Redesigning an antibody interface with a RidA family protein

This site on a RidA family protein poses a mixed chemical problem. Its helices and neighboring loops set charged arginine, lysine and glutamate side chains right beside nonpolar alanine, leucine and aromatic ones. An antibody Fv has to accommodate both kinds of surface at once. Nothing here rests on measurement: structures and outcomes alike are computed.

Target sequence: MTDAIISSRAPAPVGPYPHARRAGQLLFLSGIGPRQAGSSEIPGVELDERGEVVSYDFALQCHAVFRNIKAVLAEAGTSWNRIVDVTVFLTDMKKDFATFNRIYAEYFTEHQPCRTTVEVNRLPTPIAIELKVIATIE

Starting Fv: VH: QVQLQESGAGLVKPSETLSLTCGVAGGRIRIDFWSWIRQPPGKGLEWIGEILYKEFTYYNPSLKSRVTISVDTSKSQFSLKLSSVTAADTAVYYCARFDFTSDRSDAFDYWGQGTLVTVSS VL: DIQMTQSPSILSASVGDRVTITCRASQSVRHFLAWYQQKPGKAPTLVIYDATHLFSGVPSRFSGTESGTEFTLTISSLQPDDFATYYCQQYRGFPLTFGQGTKLEIK

Computed backbone of the complex, before any changes:
């Protein structure tokens, strides 16, 4: 059993890191974005010829991030209800926070981890949202 | 409980588009994963594809060029379109659900009754 | 694609028998395997998920095992209601794939 977790059902990392790493009773996920597994495509984004974002569907990206997190947790042998901490990176807090909060509430109805939400100037790919997640392993 | 029901035309002419709708009751159309699976008469099961919310989709590569799965959250429905059909596409078509938040990883816990679609001239 | 191969194709057995159906994956699928039961004219129903976990409402006479790329479904004391076709399905990788099926018939 290795400490590094790689899921074929989550998008390949854009650098030299795993999807998650186990440390004792904790599982640390890498920052998880909305890209589709097996593809470089980002759902719900329109880019100009310079690769800059023209428009994006935030709700679609948000749901995609949660799907990718689920895939990594499953590969690690843990579950959604074992998430203990969530850090949320948004590129436009004013525009997207209310929508994020509404969608987030749909996914965390029974068990609610600690959460921090911050705005960042940019993320490594042209995405509107990324999550950093910590879970327990039994 | 979640209930799934397929509907659509049972007879489709070759080269036309097969179109089915799955009505969902009791499920979370916006969160769960919704799939189409088919079974030719007397044969095994083939996964067609899945959708999560709007257009986040995965398709079987064998069908990808001809298949579209979509969701209408306001009607609690998701649909299948398969273009350019041939007799090989004659099958019972099932819609099915994977529960996002359960401890189950990705097993299909609810299926529709299935609907036979025959491709014939 | 990950190929799932079931054996036997047909299994004849009597009520009360212990029966075992085998499913072999062409590459590792870890625990990402389900078993379904399908009766004629009906949709499949989930029996086992994550290789060994019994789905809610399924009788305890059903069990699953995992060893490497080989998975089994066992029915410890066959009942009349258990005569059906059984499919394994992997969900580690896309496309999701099913075994060819095992028809369990009354002897």
């Amino acid at each position: 059993m290795t400490d590094a977790i790689i899921s074929s059902r989550a998008p390949a990392p854009v650098g030299p890191y795993p999807h998650a790493r186990r440390a004792g009773q904790l599982l640390f996920l890498s920052g998880i974005g909305p890209r589709q597994a097996g593809s470089s495509e980002i759902p719900g984004v329109e880019l100009d010829e310079r690769g800059e974002v023209v428009s994006y569907d935030f709700a679609l990206q948000c749901h995609a991030v949660f799907r990718n997190i689920k895939a990594v947790l499953a590969e690690a042998g843990t579950s959604w209800n074992r998430i203990v901490d969530v850090t949320v990176f948004l590129t436009d807090m004013k525009k997207d926070f209310a929508t994020f909060n509404r969608i987030y509430a749909e996914y965390f109805t029974e068990h609610q981890p600690c959460r921090t939400t911050v705005e960042v100037n940019r993320l490594p790919t042209p995405i509107a949202i990324e999550l950093k997640v910590i879970a327990t392993i039994e | 409980q979640v209930q799934l029901q397929e509907s659509g035309a049972g007879l489709v002419k070759p080269s036309e588009t097969l179109s089915l709708t799955c009505g969902v009751a009791g499920g979370r159309i916006r969160i769960d994963f919704w799939s189409w699976i088919r079974q030719p008469p007397g044969k095994g099961l083939e996964w067609i594809g899945e959708i999560l919310y709007k257009e986040f989709t995965y398709y079987n590569p064998s069908l990808k060029s001809r298949v579209t799965i979509s969701v209408d959250t306001s009607k609690s429905q998701f649909s299948l379109k398969l273009s350019s059909v041939t007799a090989a596409d004659t099958a019972v078509y099932y819609c099915a659900r994977f529960d996002f938040t359960s401890d189950r990883s990705d097993a299909f816990d609810y299926w529709g009754q299935g609907t036979l679609v025959t491709v014939s001239s | 694609d990950i190929q799932m191969t079931q054996s036997p194709s047909i299994l004849s057995a009597s009520v009360g028998d212990r029966v075992t159906i085998t499913c072999r994956a062409s590459q590792s699928v870890r625990h990402f395997l389900a078993w379904y039961q399908q009766k004629p004219g009906k949709a499949p129903t989930l029996v086992i998920y994550d290789a060994t976990h019994l789905f809610s409402g399924v009788p305890s006479r059903f069990s699953g095992t995992e060893s490497g790329t080989e998975f089994t479904l066992t029915i410890s004391s066959l009942q009349p209601d258990d005569f059906a076709t059984y499919y394994c399905q992997q969900y580690r990788g896309f496309p999701l794939t099913f075994g060819q099926g095992t028809k369990l018939e009354i002897k």

Numbering runs sequentially along each chain and follows no antibody scheme. Antibody residues are marked heavy or light, and all others are the target's. Each mutant is made from and compared with the working design, the best one so far.

Problem: Does heavy Y58T make this antibody a better binder?

Solution: No, it is predicted to be no different. In CDR-H2, heavy Tyr58 lies against Gln36 and Ala37 and hydrogen bonds to the Ala37 backbone. Threonine gives these up but forms a hydrogen bond to Arg67, which may help balance the loss. The tyrosine stays.

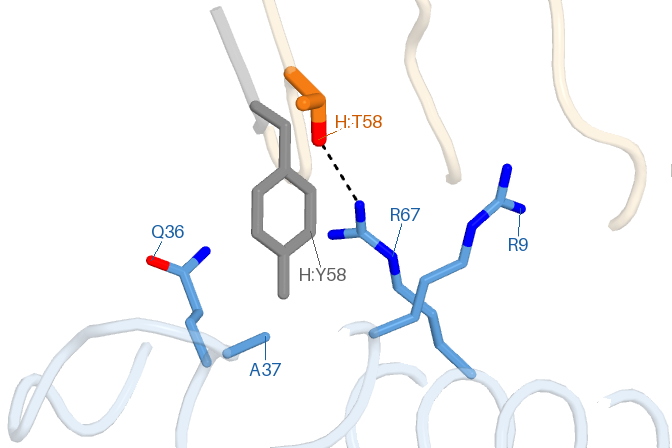
Heavy Y58T, with the old side chain in gray, the new one in orange, and target Arg9, Gln36, Ala37 and Arg67 in blue. Dashes in these pictures mark polar contacts in a single prediction; the text goes by what most predictions agree on, which may be fewer bonds.

Problem: Is binding lower or higher after heavy Y53N/E55F?

Solution: Lower, by prediction. Heavy Tyr53 covers Ala59, Leu60 and His63, whereas asparagine only grazes His63. Heavy Phe55 gains packing against Leu60, but the salt bridge from heavy Lys54 to Asp57 disappears, along with other nearby contacts. Losing the tyrosine ring is a plausible cause, though neither mutation is tested alone.

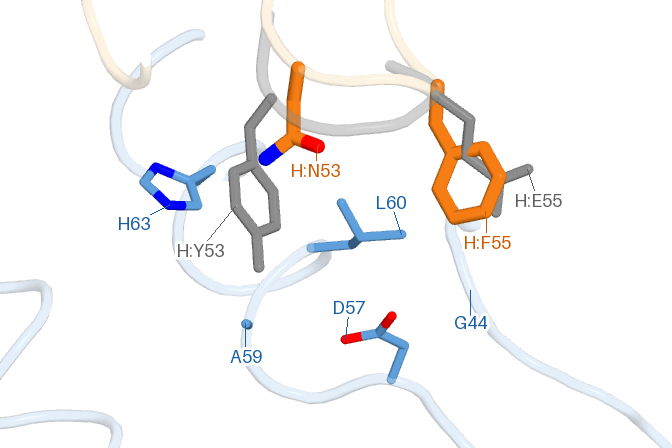
Heavy Y53N/E55F beside target Asp57, Ala59, Leu60 and His63.

Problem: What does heavy F100S do to binding?

Solution: It severely impairs predicted binding. Heavy Phe100, in CDR-H3, nestles among Phe66, Lys70, Trp80 and Tyr107. The mutant has no reliable placement on the target, so its contacts cannot be read. A polar hydroxyl may be a poor match for this largely aromatic patch.

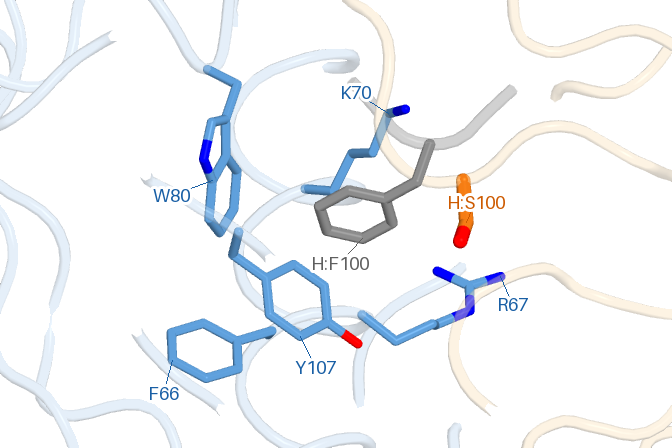
Heavy F100S among target Phe66, Lys70, Trp80 and Tyr107.

Problem: Would ordering light F32N give me a better binder than I have now?

Solution: No, a far worse one is expected. Light Phe32, in CDR-L1, rests on Ala74 and Glu75, and with asparagine no dependable bound structure emerges. Alanine's methyl group offers an amide no hydrogen bond, which suggests that this spot prefers a nonpolar partner.

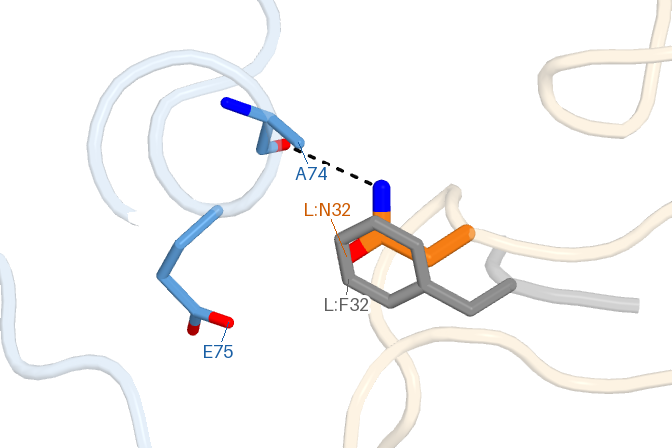
Light F32N next to target Ala74 and Glu75.

Problem: Does heavy R30D/S102W improve the binder?

Solution: No, it is predicted to be much worse. Heavy Arg30, in CDR-H1, forms a salt bridge with Glu106, and heavy Ser102, in CDR-H3, makes a backbone hydrogen bond to Lys70. Aspartate might repel Glu106, or tryptophan might crowd its loop, but the mutant complex is too uncertain to tell.

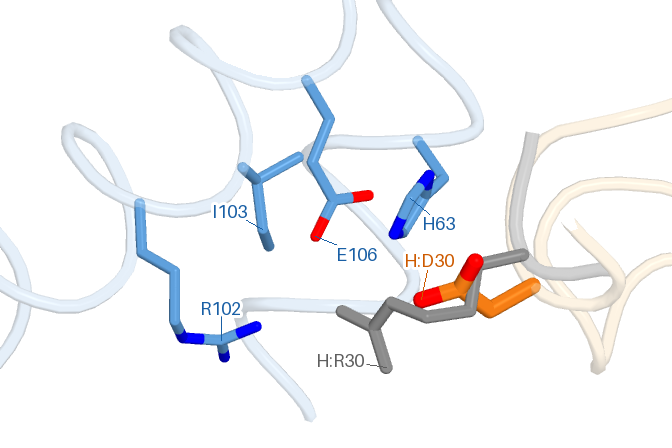
Heavy R30D, laid onto the earlier design's pose, near target His63, Arg102, Ile103 and Glu106.

Problem: Is binding lower or higher after light R30K?

Solution: Neither; the prediction is essentially the same. Lysine loses some of arginine's packing against Glu75 but keeps the salt bridge and the hydrogen bond to that residue's backbone. Either positive side chain seems to serve, and light Arg30 remains.

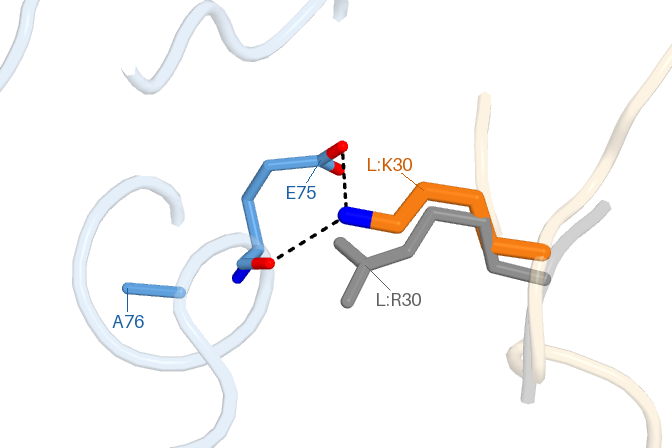
Light R30K beside target Glu75 and Ala76.

Problem: How does heavy F56L affect binding?

Solution: It enhances predicted binding. In CDR-H2, heavy Phe56 touches Gln36, Pro43, Ala64 and Arg67. Leucine keeps Pro43 and Ala64, reaches Leu60 and His63, and adds a backbone hydrogen bond to Arg67. Its branched shape may fit the helix better than a flat ring, enough to outweigh a lost salt bridge between heavy Glu50 and Arg67. This mutant becomes the working design.

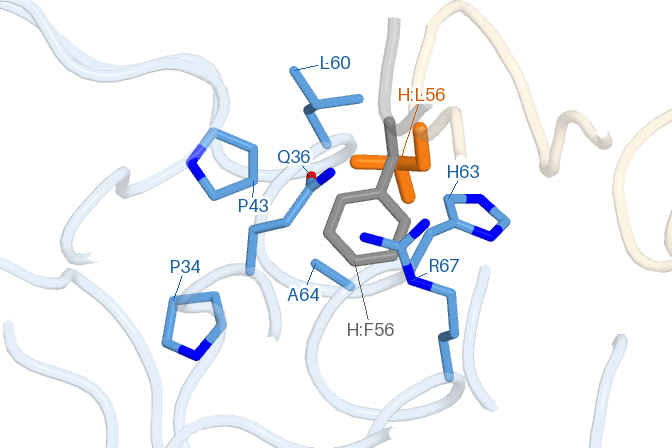
Heavy F56L with target Gln36, Pro43, Leu60, His63, Ala64 and Arg67.

Problem: Would ordering heavy T57Q/F100E get me a better binder?

Solution: No, the computed result is far worse. Heavy Thr57 makes a backbone hydrogen bond to Gln36, and heavy Phe100 occupies the aromatic patch. The mutant cannot be placed with any certainty. Burying glutamate's charge among those rings is probably costly, although the glutamine may contribute too.

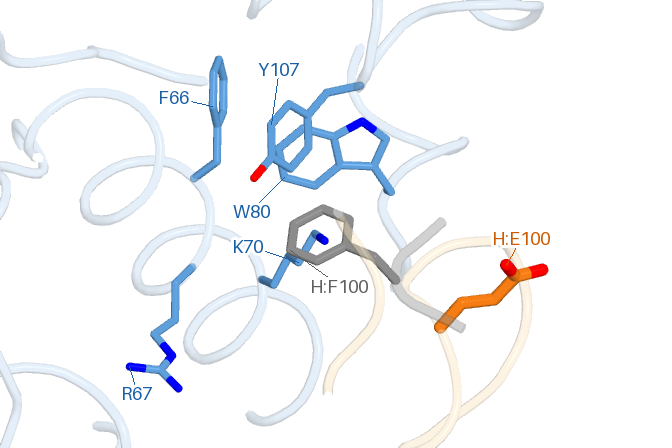
Heavy F100E among target Phe66, Arg67, Lys70, Trp80 and Tyr107.

Problem: Does light F32L make a better binder?

Solution: Yes, it is predicted to. Leucine keeps the phenylalanine's contact with Ala74 and lets go of Glu75, while light Arg30 settles against that glutamate. Set beside the asparagine mutant, this suggests that the position needs nonpolar character but no ring. The mutation joins the working design.

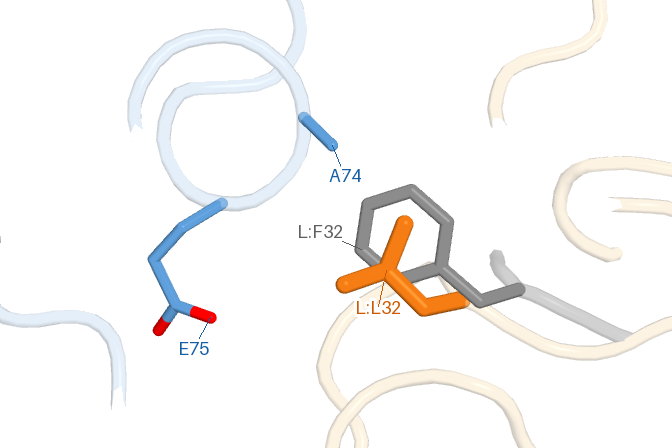
Light F32L next to target Ala74 and Glu75.

Problem: Is binding lower or higher after heavy F100G/light H31R?

Solution: Neither; modelled binding is about the same. Glycine abandons the aromatic patch and only brushes Lys70. Light His31 hydrogen bonds to the Ala74 backbone, whereas arginine finds no lasting partner, and heavy Asp106 loses its salt bridge to Arg9. The contacts do not explain why these losses are tolerated, and the result cautions against blaming the serine and glutamate outcomes simply on a missing ring. Neither mutation is kept.

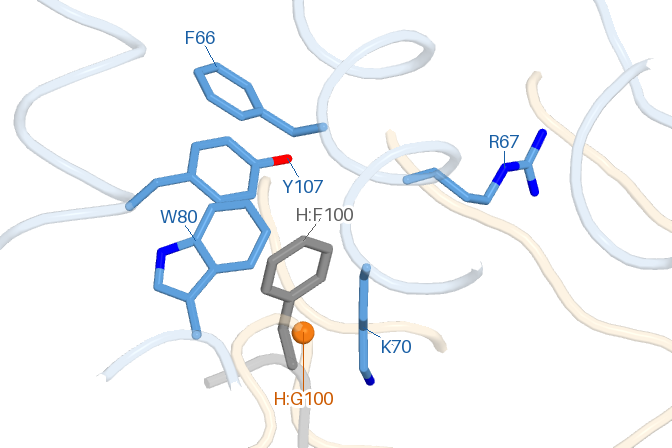
Heavy F100G with target Phe66, Lys70, Trp80 and Tyr107.

Problem: What does heavy F33I/D106F do to binding?

Solution: It strengthens computed binding. In CDR-H1, heavy Ile33 leans on Arg67 as the phenylalanine does. In CDR-H3, heavy Phe106 trades the aspartate's salt bridge with Arg9 for packing across Arg9, Lys70, Ala71 and Ala74. Arginine and lysine have long hydrocarbon stems, so together with the alanines they can seat a ring. That may explain the gain, but the mutations are not tested separately. Both enter the working design.

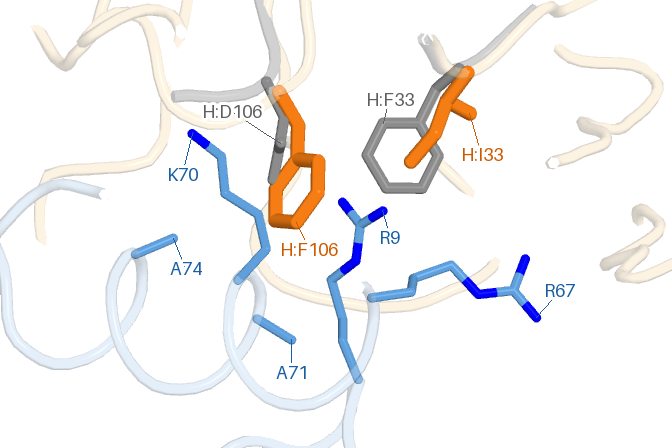
Heavy F33I/D106F with target Arg9, Arg67, Lys70, Ala71 and Ala74.

Problem: Would ordering heavy R30K/Y53F give me a better binder than I have now?

Solution: No, an equivalent one is expected. Heavy Phe53 covers Ala59, Leu60 and His63 just as tyrosine does, so the hydroxyl looks dispensable. Heavy Lys30 loses the arginine's salt bridge and merely skims His63, Glu106 and Tyr107. The working design stands.

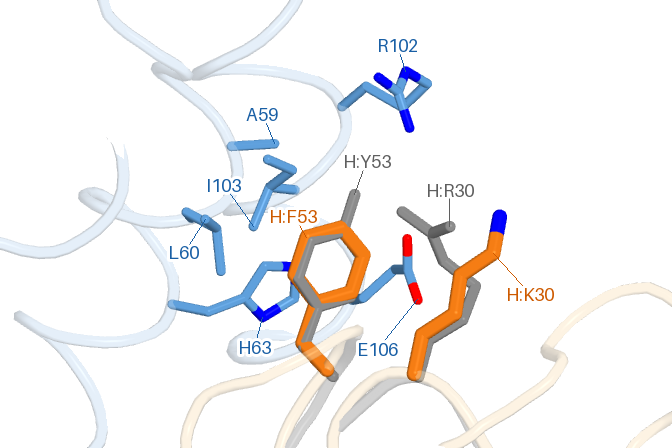
Heavy R30K/Y53F near target Ala59, Leu60, His63 and Glu106.

Problem: Does heavy F106W make this antibody a better binder?

Solution: No, the prediction is about the same. Tryptophan meets Arg9, Lys70, Ala71 and Ala74, the residues phenylalanine already covers. There appears to be room for the larger ring but little more for it to gain, and heavy Phe106 stays.

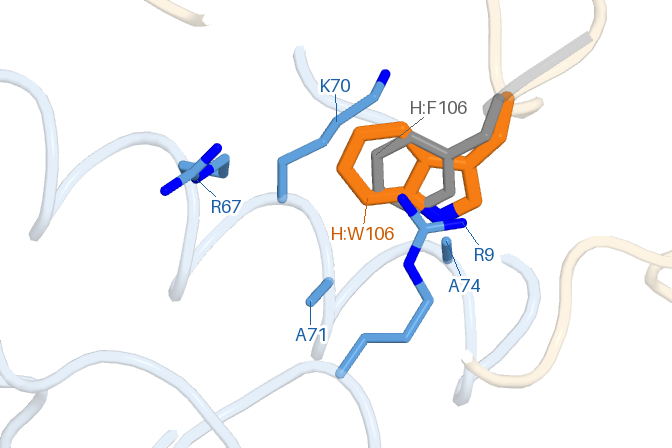
Heavy F106W against target Arg9, Lys70, Ala71 and Ala74.

Problem: Is binding lower or higher after heavy R30N?

Solution: Neither; predicted binding holds level. Asparagine gives up the salt bridge to Glu106 and makes only glancing contact with His63, Glu106 and Tyr107. The bridge apparently adds little, as is common for ion pairs that compete with water. The mutation is not carried forward.

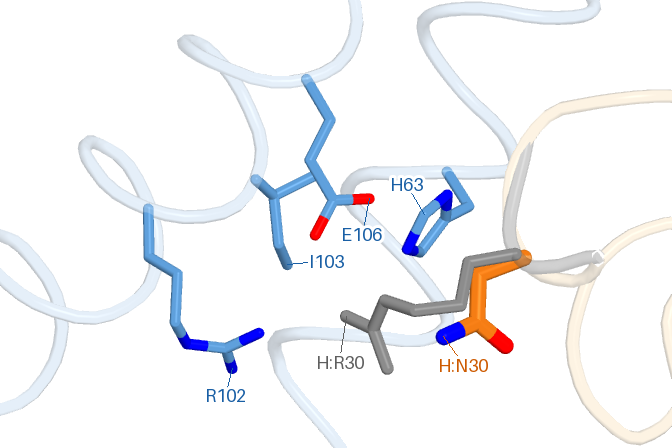
Heavy R30N near target His63, Arg102, Ile103 and Glu106.

Problem: What does heavy E55I do to binding?

Solution: It leaves modelled binding essentially unchanged. In the working design, heavy Glu55 of CDR-H2 already lies against Leu60, and isoleucine does the same. The more hydrophobic side chain reaches no new partner, which may be why it brings no benefit. The glutamate stays.

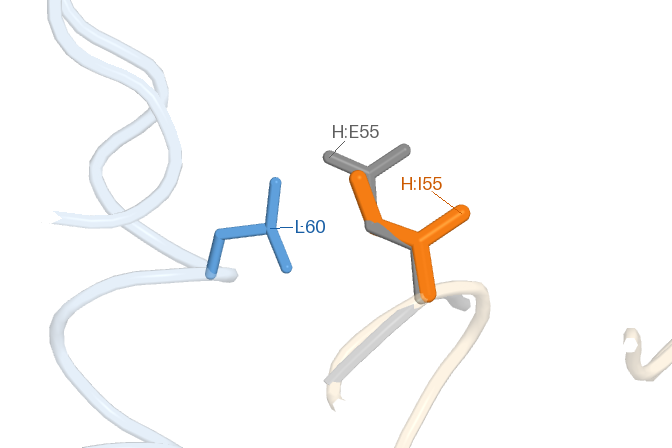
Heavy E55I beside target Leu60.

The best design overall carries heavy F33I/F56L/D106F and light F32L. It is predicted to bind far better than the starting Fv, and its interface is modelled with confidence.

Final Fv: VH: QVQLQESGAGLVKPSETLSLTCGVAGGRIRIDIWSWIRQPPGKGLEWIGEILYKELTYYNPSLKSRVTISVDTSKSQFSLKLSSVTAADTAVYYCARFDFTSDRSFAFDYWGQGTLVTVSS VL: DIQMTQSPSILSASVGDRVTITCRASQSVRHLLAWYQQKPGKAPTLVIYDATHLFSGVPSRFSGTESGTEFTLTISSLQPDDFATYYCQQYRGFPLTFGQGTKLEIK

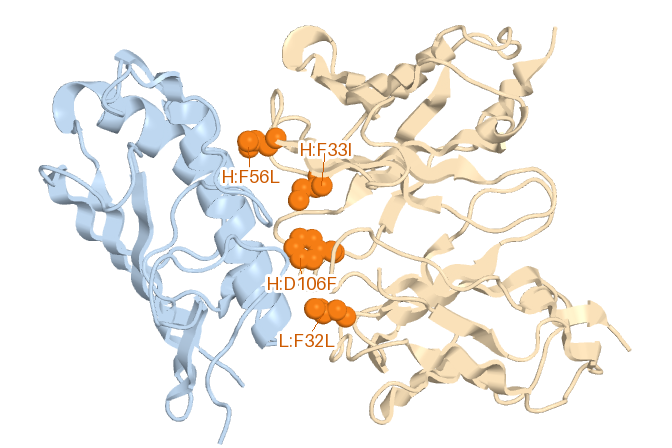
The whole final complex, with the target in pale blue, the antibody in pale orange, and side chains that differ from the start as orange spheres.

The predictions favor well-fitted nonpolar side chains along this target's helices. That means leucine at heavy 56 against Leu60, His63 and Ala64, and leucine at light 32 over Ala74. It also means phenylalanine or tryptophan at heavy 106, spanning Arg9, Lys70, Ala71 and Ala74, in company with heavy Ile33. An aromatic ring seems to suit heavy 53, and phenylalanine is a sound choice at heavy 100, although glycine is tolerated there alongside light Arg31.

Polar contacts complete the modelled interface. Heavy Glu50 pairs with Arg9 and Arg67 in the final design, while Glu75 meets light Arg92 and a positive side chain at light 30. Heavy 30, 55 and 58 each accept some substitution with little predicted effect.

The predictions argue against asparagine at light 32 and serine at heavy 100. On the weaker evidence of paired mutations, they also discourage heavy Y53N/E55F, R30D/S102W and T57Q/F100E. The recurring thing to avoid is a polar or charged side chain in place of one that covers the target's nonpolar surface.